How does an antibody grip a patch that mixes greasy side chains with charged ones? Nonpolar groups favor burial, while charges give up water reluctantly unless they find a partner. The site considered here, on DNA primase from an unclassified Dyella, poses this problem across a helix, a strand region and loops.

Target sequence: MTFRTINESTLPRNWRKRLPRPMDYYPSELRALRRTYPGGIEGHCPFCGDRHRALKVDLRGAERHWRCFACDQQGDIVDFHHRKAGLSFESAVLSLMEMR

Starting antibody Fv: VH: DVQLQESGPSLVKPSQTLSLTCSVTGDSITRGSWSWIRKFPGNRLEYMGYVNSSGNTDYNPSLKSRISITRDTSKNQYYLDLNSVTTEDTATYYCANVPLEYWGQGTLVTVSA VL: DIVLTQSPATLSVTPGNSVSLSCRASQSVFIFLHWYQQKSHESPRLLIKAADERASGIPSRFSGSGSGTDFTLSINSVETEDFGMYFCQQDLTDHFTFGGGTKLEIK

Backbone model:
């Protein structure tokens, strides 16, 4: 069943500027954290059975992008939160804005 | 197996450039990132910067106008140049890999007239 | 800059007793906090990485704990070779910073 309770038109106009920085979000969401240089972290992917730190995040990247090199899932911070928390797009955005 | 060793002058005059060499054995400096750290009198440690595997650098903002870190991959060496030194730059200088696991022995550099 | 505050500045202990050293960060560094030992006339030696992981060759009497802003280095049954300076260091950002150190000395 497709879940549809909130659409993007109900979000504040500037919501993209109100999301947390990658460094304030991703480290608390990953296990087996390790720094990568420059400006990154890696950890176990929460979306697959990876135990080789296949999930990579560039903490300095403007796109807030992540990718798992084991399962090939990727996206931005909203995609990550939406998938991990099981929220709709709009609910994930609202949730992230509260973390800022 | 990875070993780092600093070399260079122990005395530098104010306004001159402090220049140090780090010689690395047991690994290629084209792998990983390589840094400089200094320890002032009074036991304060300060990270200065690194050069990464692609040859790109990242510097401590407080030093950014005066610091240069370069490398010579054929000699497996990397270098620190610190311009316009003052007596406040007197410190023991260390080279180290990133993430700061292997350190050189350290070399004391005194800046004095 | 992320400021790391170590306490106490000096800790006097009789060999055989256990001690704990504190490091507090001005903002969360998650687990990206590392501990070093430096004895007189030696280079820093990595003891603990990522808050609680002992570096290779480090005796089991050393252990680390904490996350976020509050971190502890514990030394169980201090030995005479353990006296010296201890520093914490964060690498959450590429602008690494160090604590001011704790001197561990014989009582």
């Amino acid at each position: 069943m497709t879940f549809r309770t909130i659409n993007e038109s109900t979000l504040p106009r500037n919501w993209r500027k109100r999301l947390p920085r990658p460094m304030d979000y991703y480290p608390s969401e990953l296990r087996a954290l390790r720094r990568t240089y420059p400006g990154g972290i890696e950890g176990h992917c929460p979306f697959c059975g990876d135990r080789h730190r296949a999930l990579k995040v560039d903490l300095r990247g403007a796109e807030r992008h992540w990718r798992c090199f084991a399962c090939d899932q990727q996206g931005d911070i909203v995609d990550f939160h939406h998938r991990k928390a099981g929220l709709s797009f709009e609910s994930a955005v609202l949730s992230l804005m509260e973390m800022r | 197996d990875v070993q780092l060793q600093e070399s260079g002058p122990s005395l530098v005059k104010p306004s001159q450039t402090l220049s140090l060499t780090c010689s690395v054995t047991g690994d290629s400096i084209t792998r990983g990132s390589w840094s400089w750290i200094r320890k002032f009198p009074g036991n304060r440690l300060e990270y200065m910067g690194y050069v990464n595997s692609s040859g790109n650098t990242d510097y401590n903002p407080s030093l950014k106008s005066r610091i240069s870190i370069t490398r010579d991959t054929s000699k497996n060496q990397y270098y620190l140049d610190l311009n316009s030194v003052t007596t406040e730059d007197t410190a023991t200088y260390y080279c180290a890999n990133v993430p700061l696991e292997y350190w050189g022995q350290g070399t004391l550099v005194t800046v004095s007239a | 800059d992320i400021v790391l505050t170590q306490s106490p500045a000096t800790l006097s202990v009789t060999p055989g007793n256990s001690v704990s050293l504190s490091c507090r960060a001005s903002q969360s560094v998650f687990i990206f906090l590392h501990w070093y030992q430096q004895k007189s006339h030696e280079s820093p030696r990595l003891l603990i990485k990522a808050a609680d992981e002992r570096a290779s060759g480090i005796p089991s009497r050393f252990s680390g704990s904490g996350s976020g802003t509050d971190f502890t280095l514990s030394i169980n049954s201090v030995e005479t070779e353990d006296f010296g300076m201890y520093f914490c260091q964060q690498d959450l950002t590429d602008h690494f910073t160090f604590g001011g150190g704790t001197k561990l000395e014989i009582k």

All structures and binding changes here come from a model's assessment of predicted interfaces, not from measurement. Numbering is sequential along each chain. Binder residues carry VH or VL, and unprefixed residues are the target's. Each variant is built on, and compared with, the best design so far, called the working design.

Q: Is VH S33H likely to improve, impair or maintain binding?

A: It likely maintains it. The serine in CDR-H1 only grazes Y37, whereas histidine rests against it and hydrogen-bonds to its backbone. These added contacts bring no clear advantage, and the working design keeps serine.

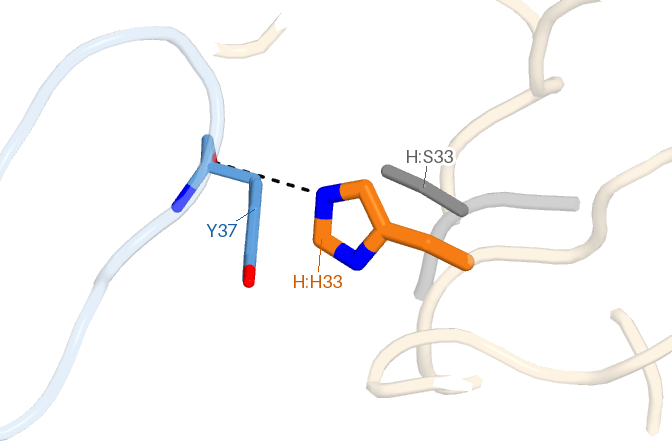
VH S33H beside target Y37, with the old side chain gray, the new one orange and the target blue. Dashes in these pictures mark polar contacts in a single prediction; the discussion ignores those that don't recur across predictions.

Q: If we swap in VL L92E, does the binder hold the target any differently?

A: Yes, its predicted hold is far weaker. This CDR-L3 leucine lies against M23 and makes a backbone hydrogen bond with R35. With glutamate, the model cannot place the binder reliably, perhaps because a charge is costly beside nonpolar methionine. Leucine stays.

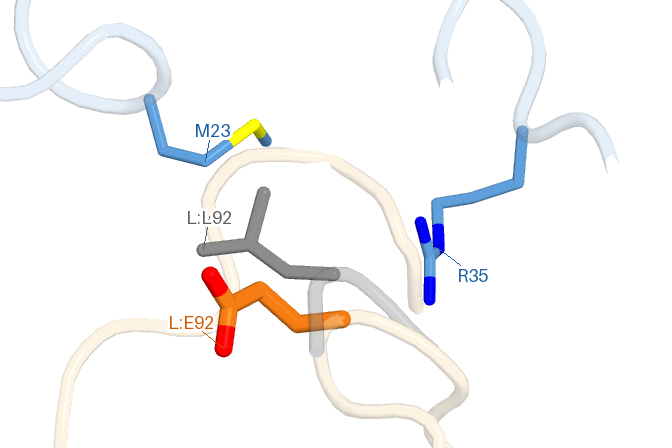
VL L92E with target M23 and R35.

Q: In which direction does VH N52V shift affinity?

A: Upward, by prediction. Both asparagine and valine at this CDR-H2 position merely brush P38, so the contacts do not explain the gain, though a nonpolar neighbor may suit the proline ring better. The mutation joins the working design.

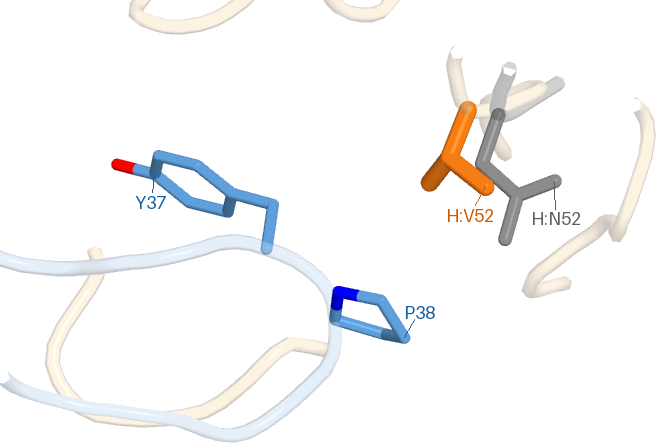
VH N52V near target Y37 and P38.

Q: Does VL F32W bind more tightly than the working design?

A: No, it is predicted to bind far less tightly. The CDR-L1 phenylalanine nestles among L33, R34, R35 and I41. Tryptophan yields no dependable complex, suggesting that its larger ring system does not fit there. The mutation is dropped.

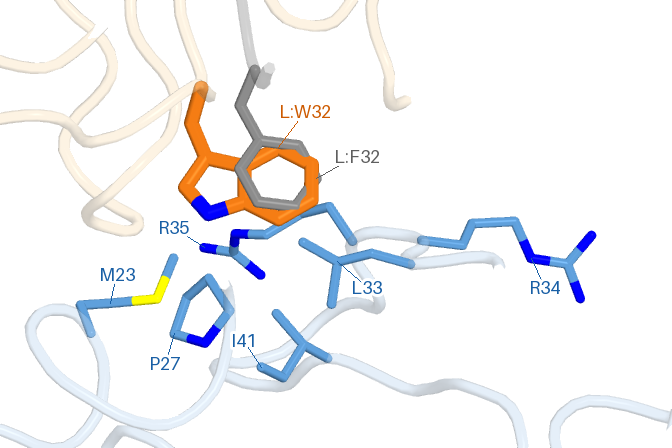
VL F32W among target M23, P27, L33, R34, R35 and I41.

Q: Would you expect VL I31F to bind less or more avidly?

A: Less avidly, the model says. Isoleucine in CDR-L1 leans on L33, a natural pairing of aliphatic side chains. Phenylalanine finds no lasting contact, and neighboring VL F32 loses touch with I41, so the extra bulk may unsettle the loop. Isoleucine remains.

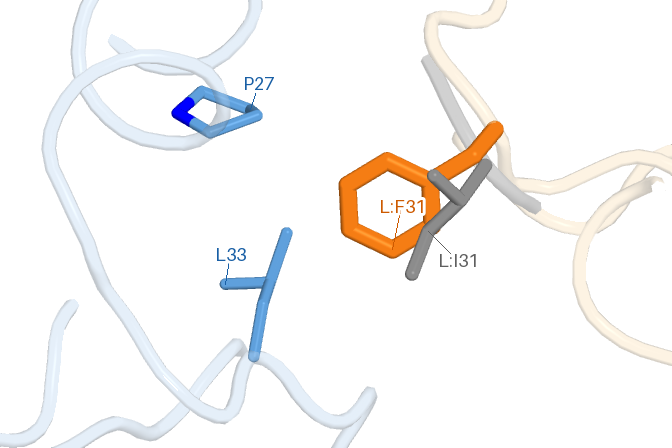
VL I31F near target P27 and L33.

Q: On the design carrying VH N52V, does VH S33H improve, impair or maintain binding?

A: It likely improves it. Histidine again turns a glancing CDR-H1 contact into packing against Y37, this time without the backbone hydrogen bond. The contacts leave it unclear why the mutation helps only now, but a neutral result evidently need not carry over to a new background. Histidine is carried forward.

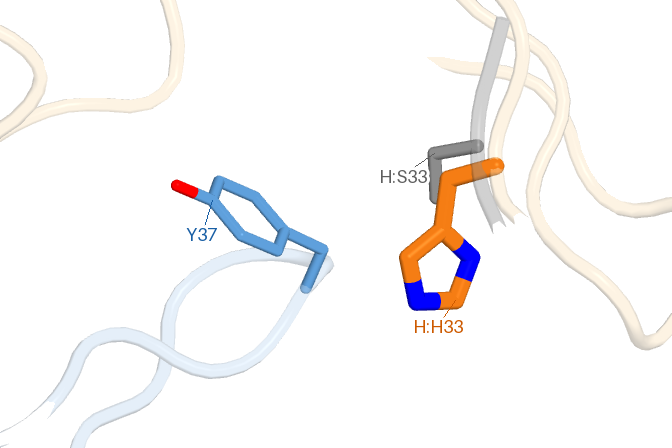
VH S33H next to target Y37.

Q: Does swapping in VH V98L change the binder's hold?

A: Yes, the modelled hold weakens. Valine and leucine in CDR-H3 both press against Y37, but with leucine, VL L92 loses its backbone hydrogen bond to R35 and VL D94 loses its contact with P38. The longer side chain may nudge the target away from CDR-L3. Valine is retained.

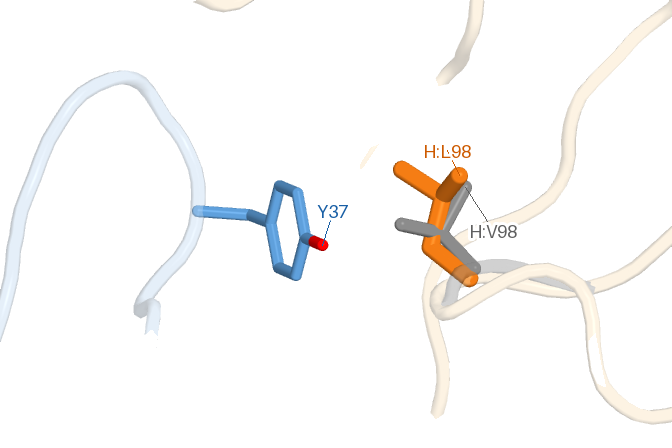
VH V98L beside target Y37.

Q: Which way does VH Y50V move affinity?

A: Downward; affinity likely drops. The CDR-H2 tyrosine lies against Y37 and P38, and valine seems too short to reach them. VH H33 gains a hydrogen bond to the Y37 backbone, but this apparently cannot replace the ring's broad contact. Tyrosine stays.

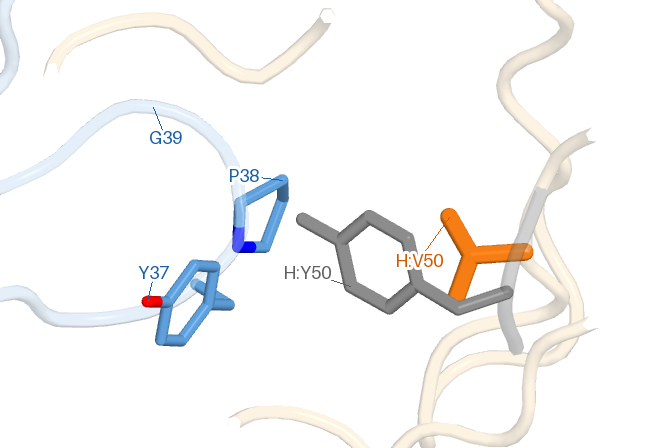
VH Y50V with target Y37, P38 and G39.

Q: Does VL L92T bind more tightly than the working design?

A: No, far less tightly in the prediction. Threonine preserves this CDR-L3 position's contact with M23 and its backbone bond to R35, and VL F32 now reaches M23 too, so the contacts do not account for the loss. Taken with the glutamate result, it suggests a preference for leucine's nonpolar bulk, which the working design keeps.

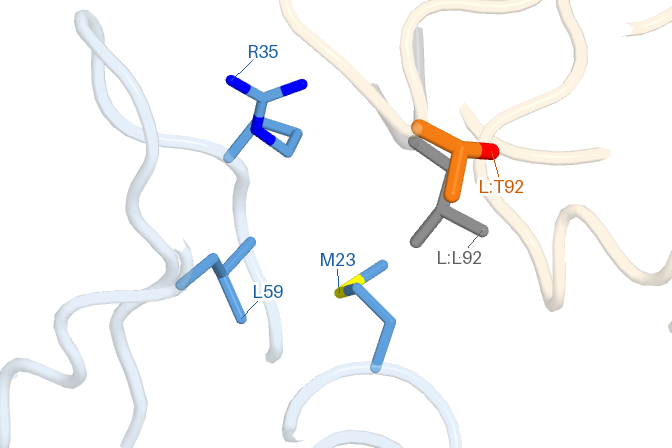
VL L92T near target M23, R35 and L59.

Q: Can you tell whether VL D91Y binds less or more avidly?

A: It is expected to bind far less avidly. The CDR-L3 aspartate hydrogen-bonds to Y37 and makes a backbone hydrogen bond with R35. Tyrosine leaves the binder's position uncertain, plausibly because a bulky ring cannot take over a short carboxylate's role. It is set aside.

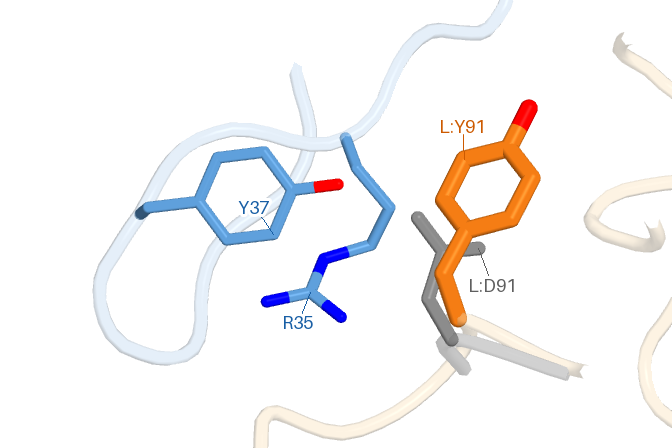
VL D91Y, laid onto the earlier design's pose, with target R35 and Y37.

Q: Will VL F30M improve, impair or maintain binding?

A: It likely impairs it greatly. The CDR-L1 phenylalanine covers M23, D24 and P27 on the target's helix, while methionine keeps only P27. Both are hydrophobic, but a thin, flexible chain probably cannot cover what a flat ring does. Phenylalanine remains.

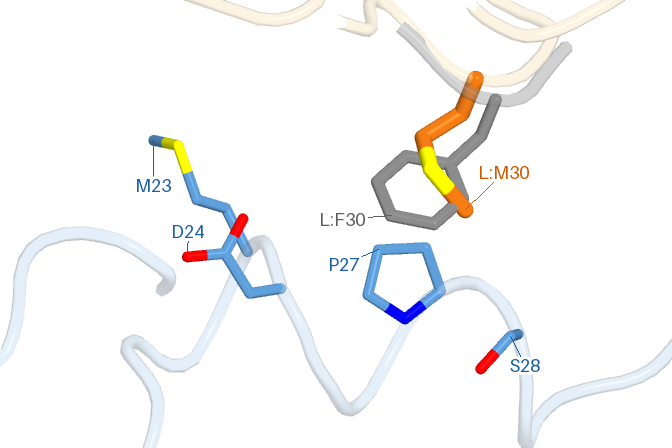
VL F30M with target M23, D24, P27 and S28.

Q: With VH Y50R swapped in, is the hold any different?

A: Yes, it is computed to be far weaker. Arginine replaces the CDR-H2 ring lying against Y37 and P38, and no trustworthy binding arrangement emerges. Like valine, it lacks an aromatic face, and it also adds positive charge near an arginine-rich site, which may explain the larger loss. Tyrosine is kept.

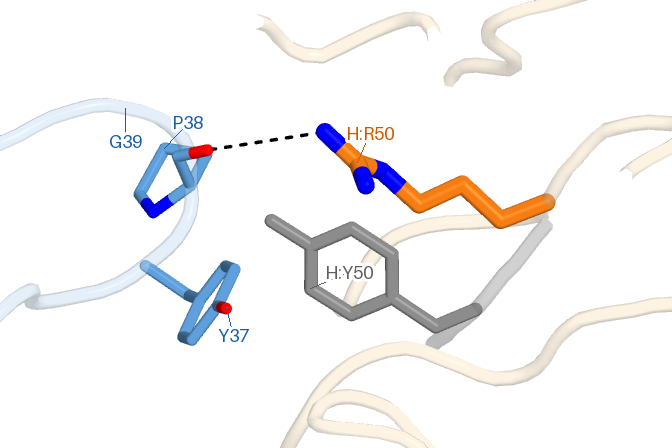
VH Y50R near target Y37, P38 and G39.

Q: In which direction does VL F96I take affinity?

A: Downward, according to the model. This CDR-L3 phenylalanine helps surround Y37, and isoleucine makes no consistent contact with the target. The ring probably supplies reach that the branched side chain lacks, so it stays.

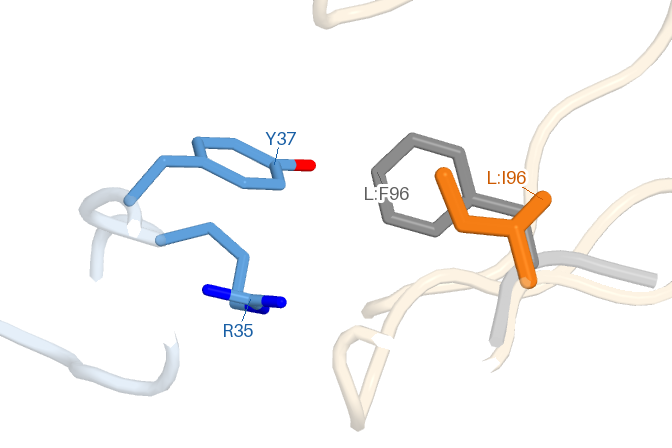
VL F96I with target R35 and Y37.

Q: Does VH D58E bind more tightly than the working design?

A: Yes, it is predicted to. Aspartate in CDR-H2 has no stable contact with the target, whereas glutamate rests against P38 and forms a salt bridge with R60. One extra methylene seems to bring the same charge within reach. The mutation enters the working design.

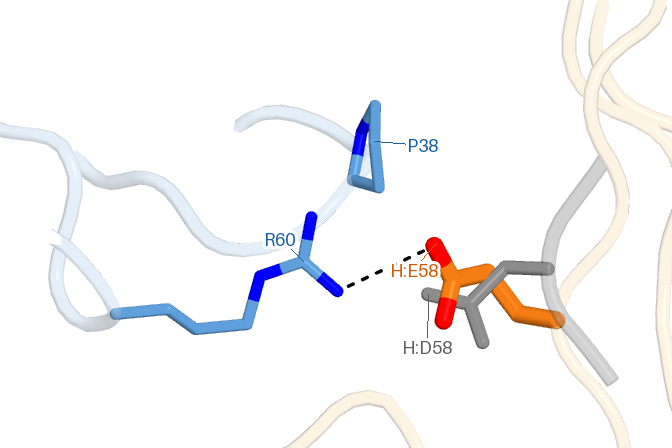
VH D58E with target P38 and R60.

Q: Would you say VL D52G binds less or more avidly?

A: About equally avidly, by prediction. Neither aspartate nor glycine at this CDR-L2 position engages the target consistently, so there is probably little to gain or lose. The working design is unchanged.

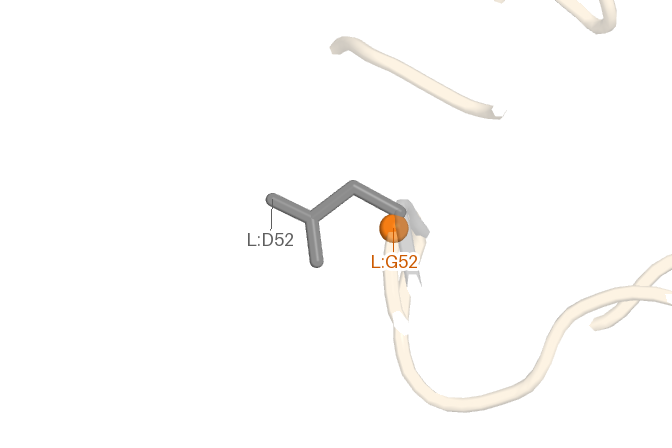
VL D52G, with no target residue close enough to be drawn.

Q: Is VL F32N likely to improve, impair or maintain binding?

A: It likely impairs it severely. Asparagine removes the CDR-L1 ring seated among L33, R34, R35 and I41, and the model cannot settle on a complex. Since both a larger aromatic and a smaller polar residue fare badly, the spot appears to need phenylalanine's size and nonpolar character. The mutation is discarded.

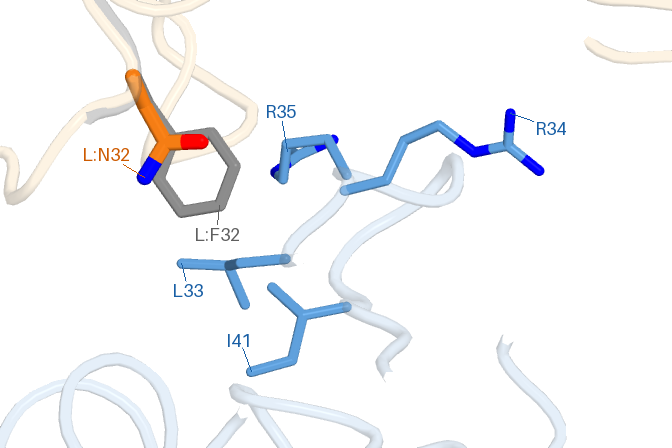
VL F32N, laid onto the earlier design's pose, with target L33, R34, R35 and I41.

The best design overall carries VH S33H/N52V/D58E and the original VL. It is predicted to bind far better than the start, with a confidently modelled interface.

Final design: VH: DVQLQESGPSLVKPSQTLSLTCSVTGDSITRGHWSWIRKFPGNRLEYMGYVVSSGNTEYNPSLKSRISITRDTSKNQYYLDLNSVTTEDTATYYCANVPLEYWGQGTLVTVSA VL: DIVLTQSPATLSVTPGNSVSLSCRASQSVFIFLHWYQQKSHESPRLLIKAADERASGIPSRFSGSGSGTDFTLSINSVETEDFGMYFCQQDLTDHFTFGGGTKLEIK

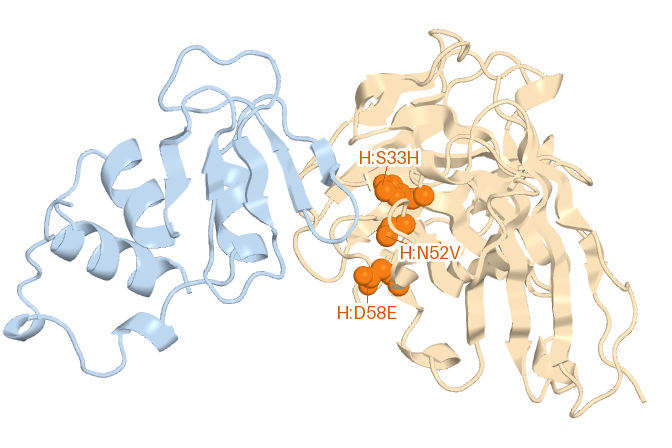
The whole final complex, with the target pale blue, the binder pale orange and side chains that differ from the start as orange spheres.

For this target, the predictions favor enclosing Y37 with rings at VH H33, VH Y50 and VL F96, alongside compact VH V98 and VH P99, with nonpolar VH V52 beside P38. On the helix and neighboring strand region, they favor phenylalanine at VL 30 over M23 and P27, phenylalanine at VL 32 against L33, R34, R35 and I41, and aliphatic side chains at VL I31 and VL L92.

Acidic residues supply the polar half of the modelled interface. VL D91 hydrogen-bonds to Y37. VL D94, never varied here, forms salt bridges with R35 and R60 and bonds to the G39 backbone, while VH E58 has the length to reach R60.

The predictions argue against replacing the contacting aromatic rings, enlarging VL 31, VL 32, VL 91 or VH 98, making VL 92 polar, or putting positive charge at VH 50. The modelled gains all come from VH positions that start with little or no contact, while every tested mutation of an established contact is predicted to weaken binding.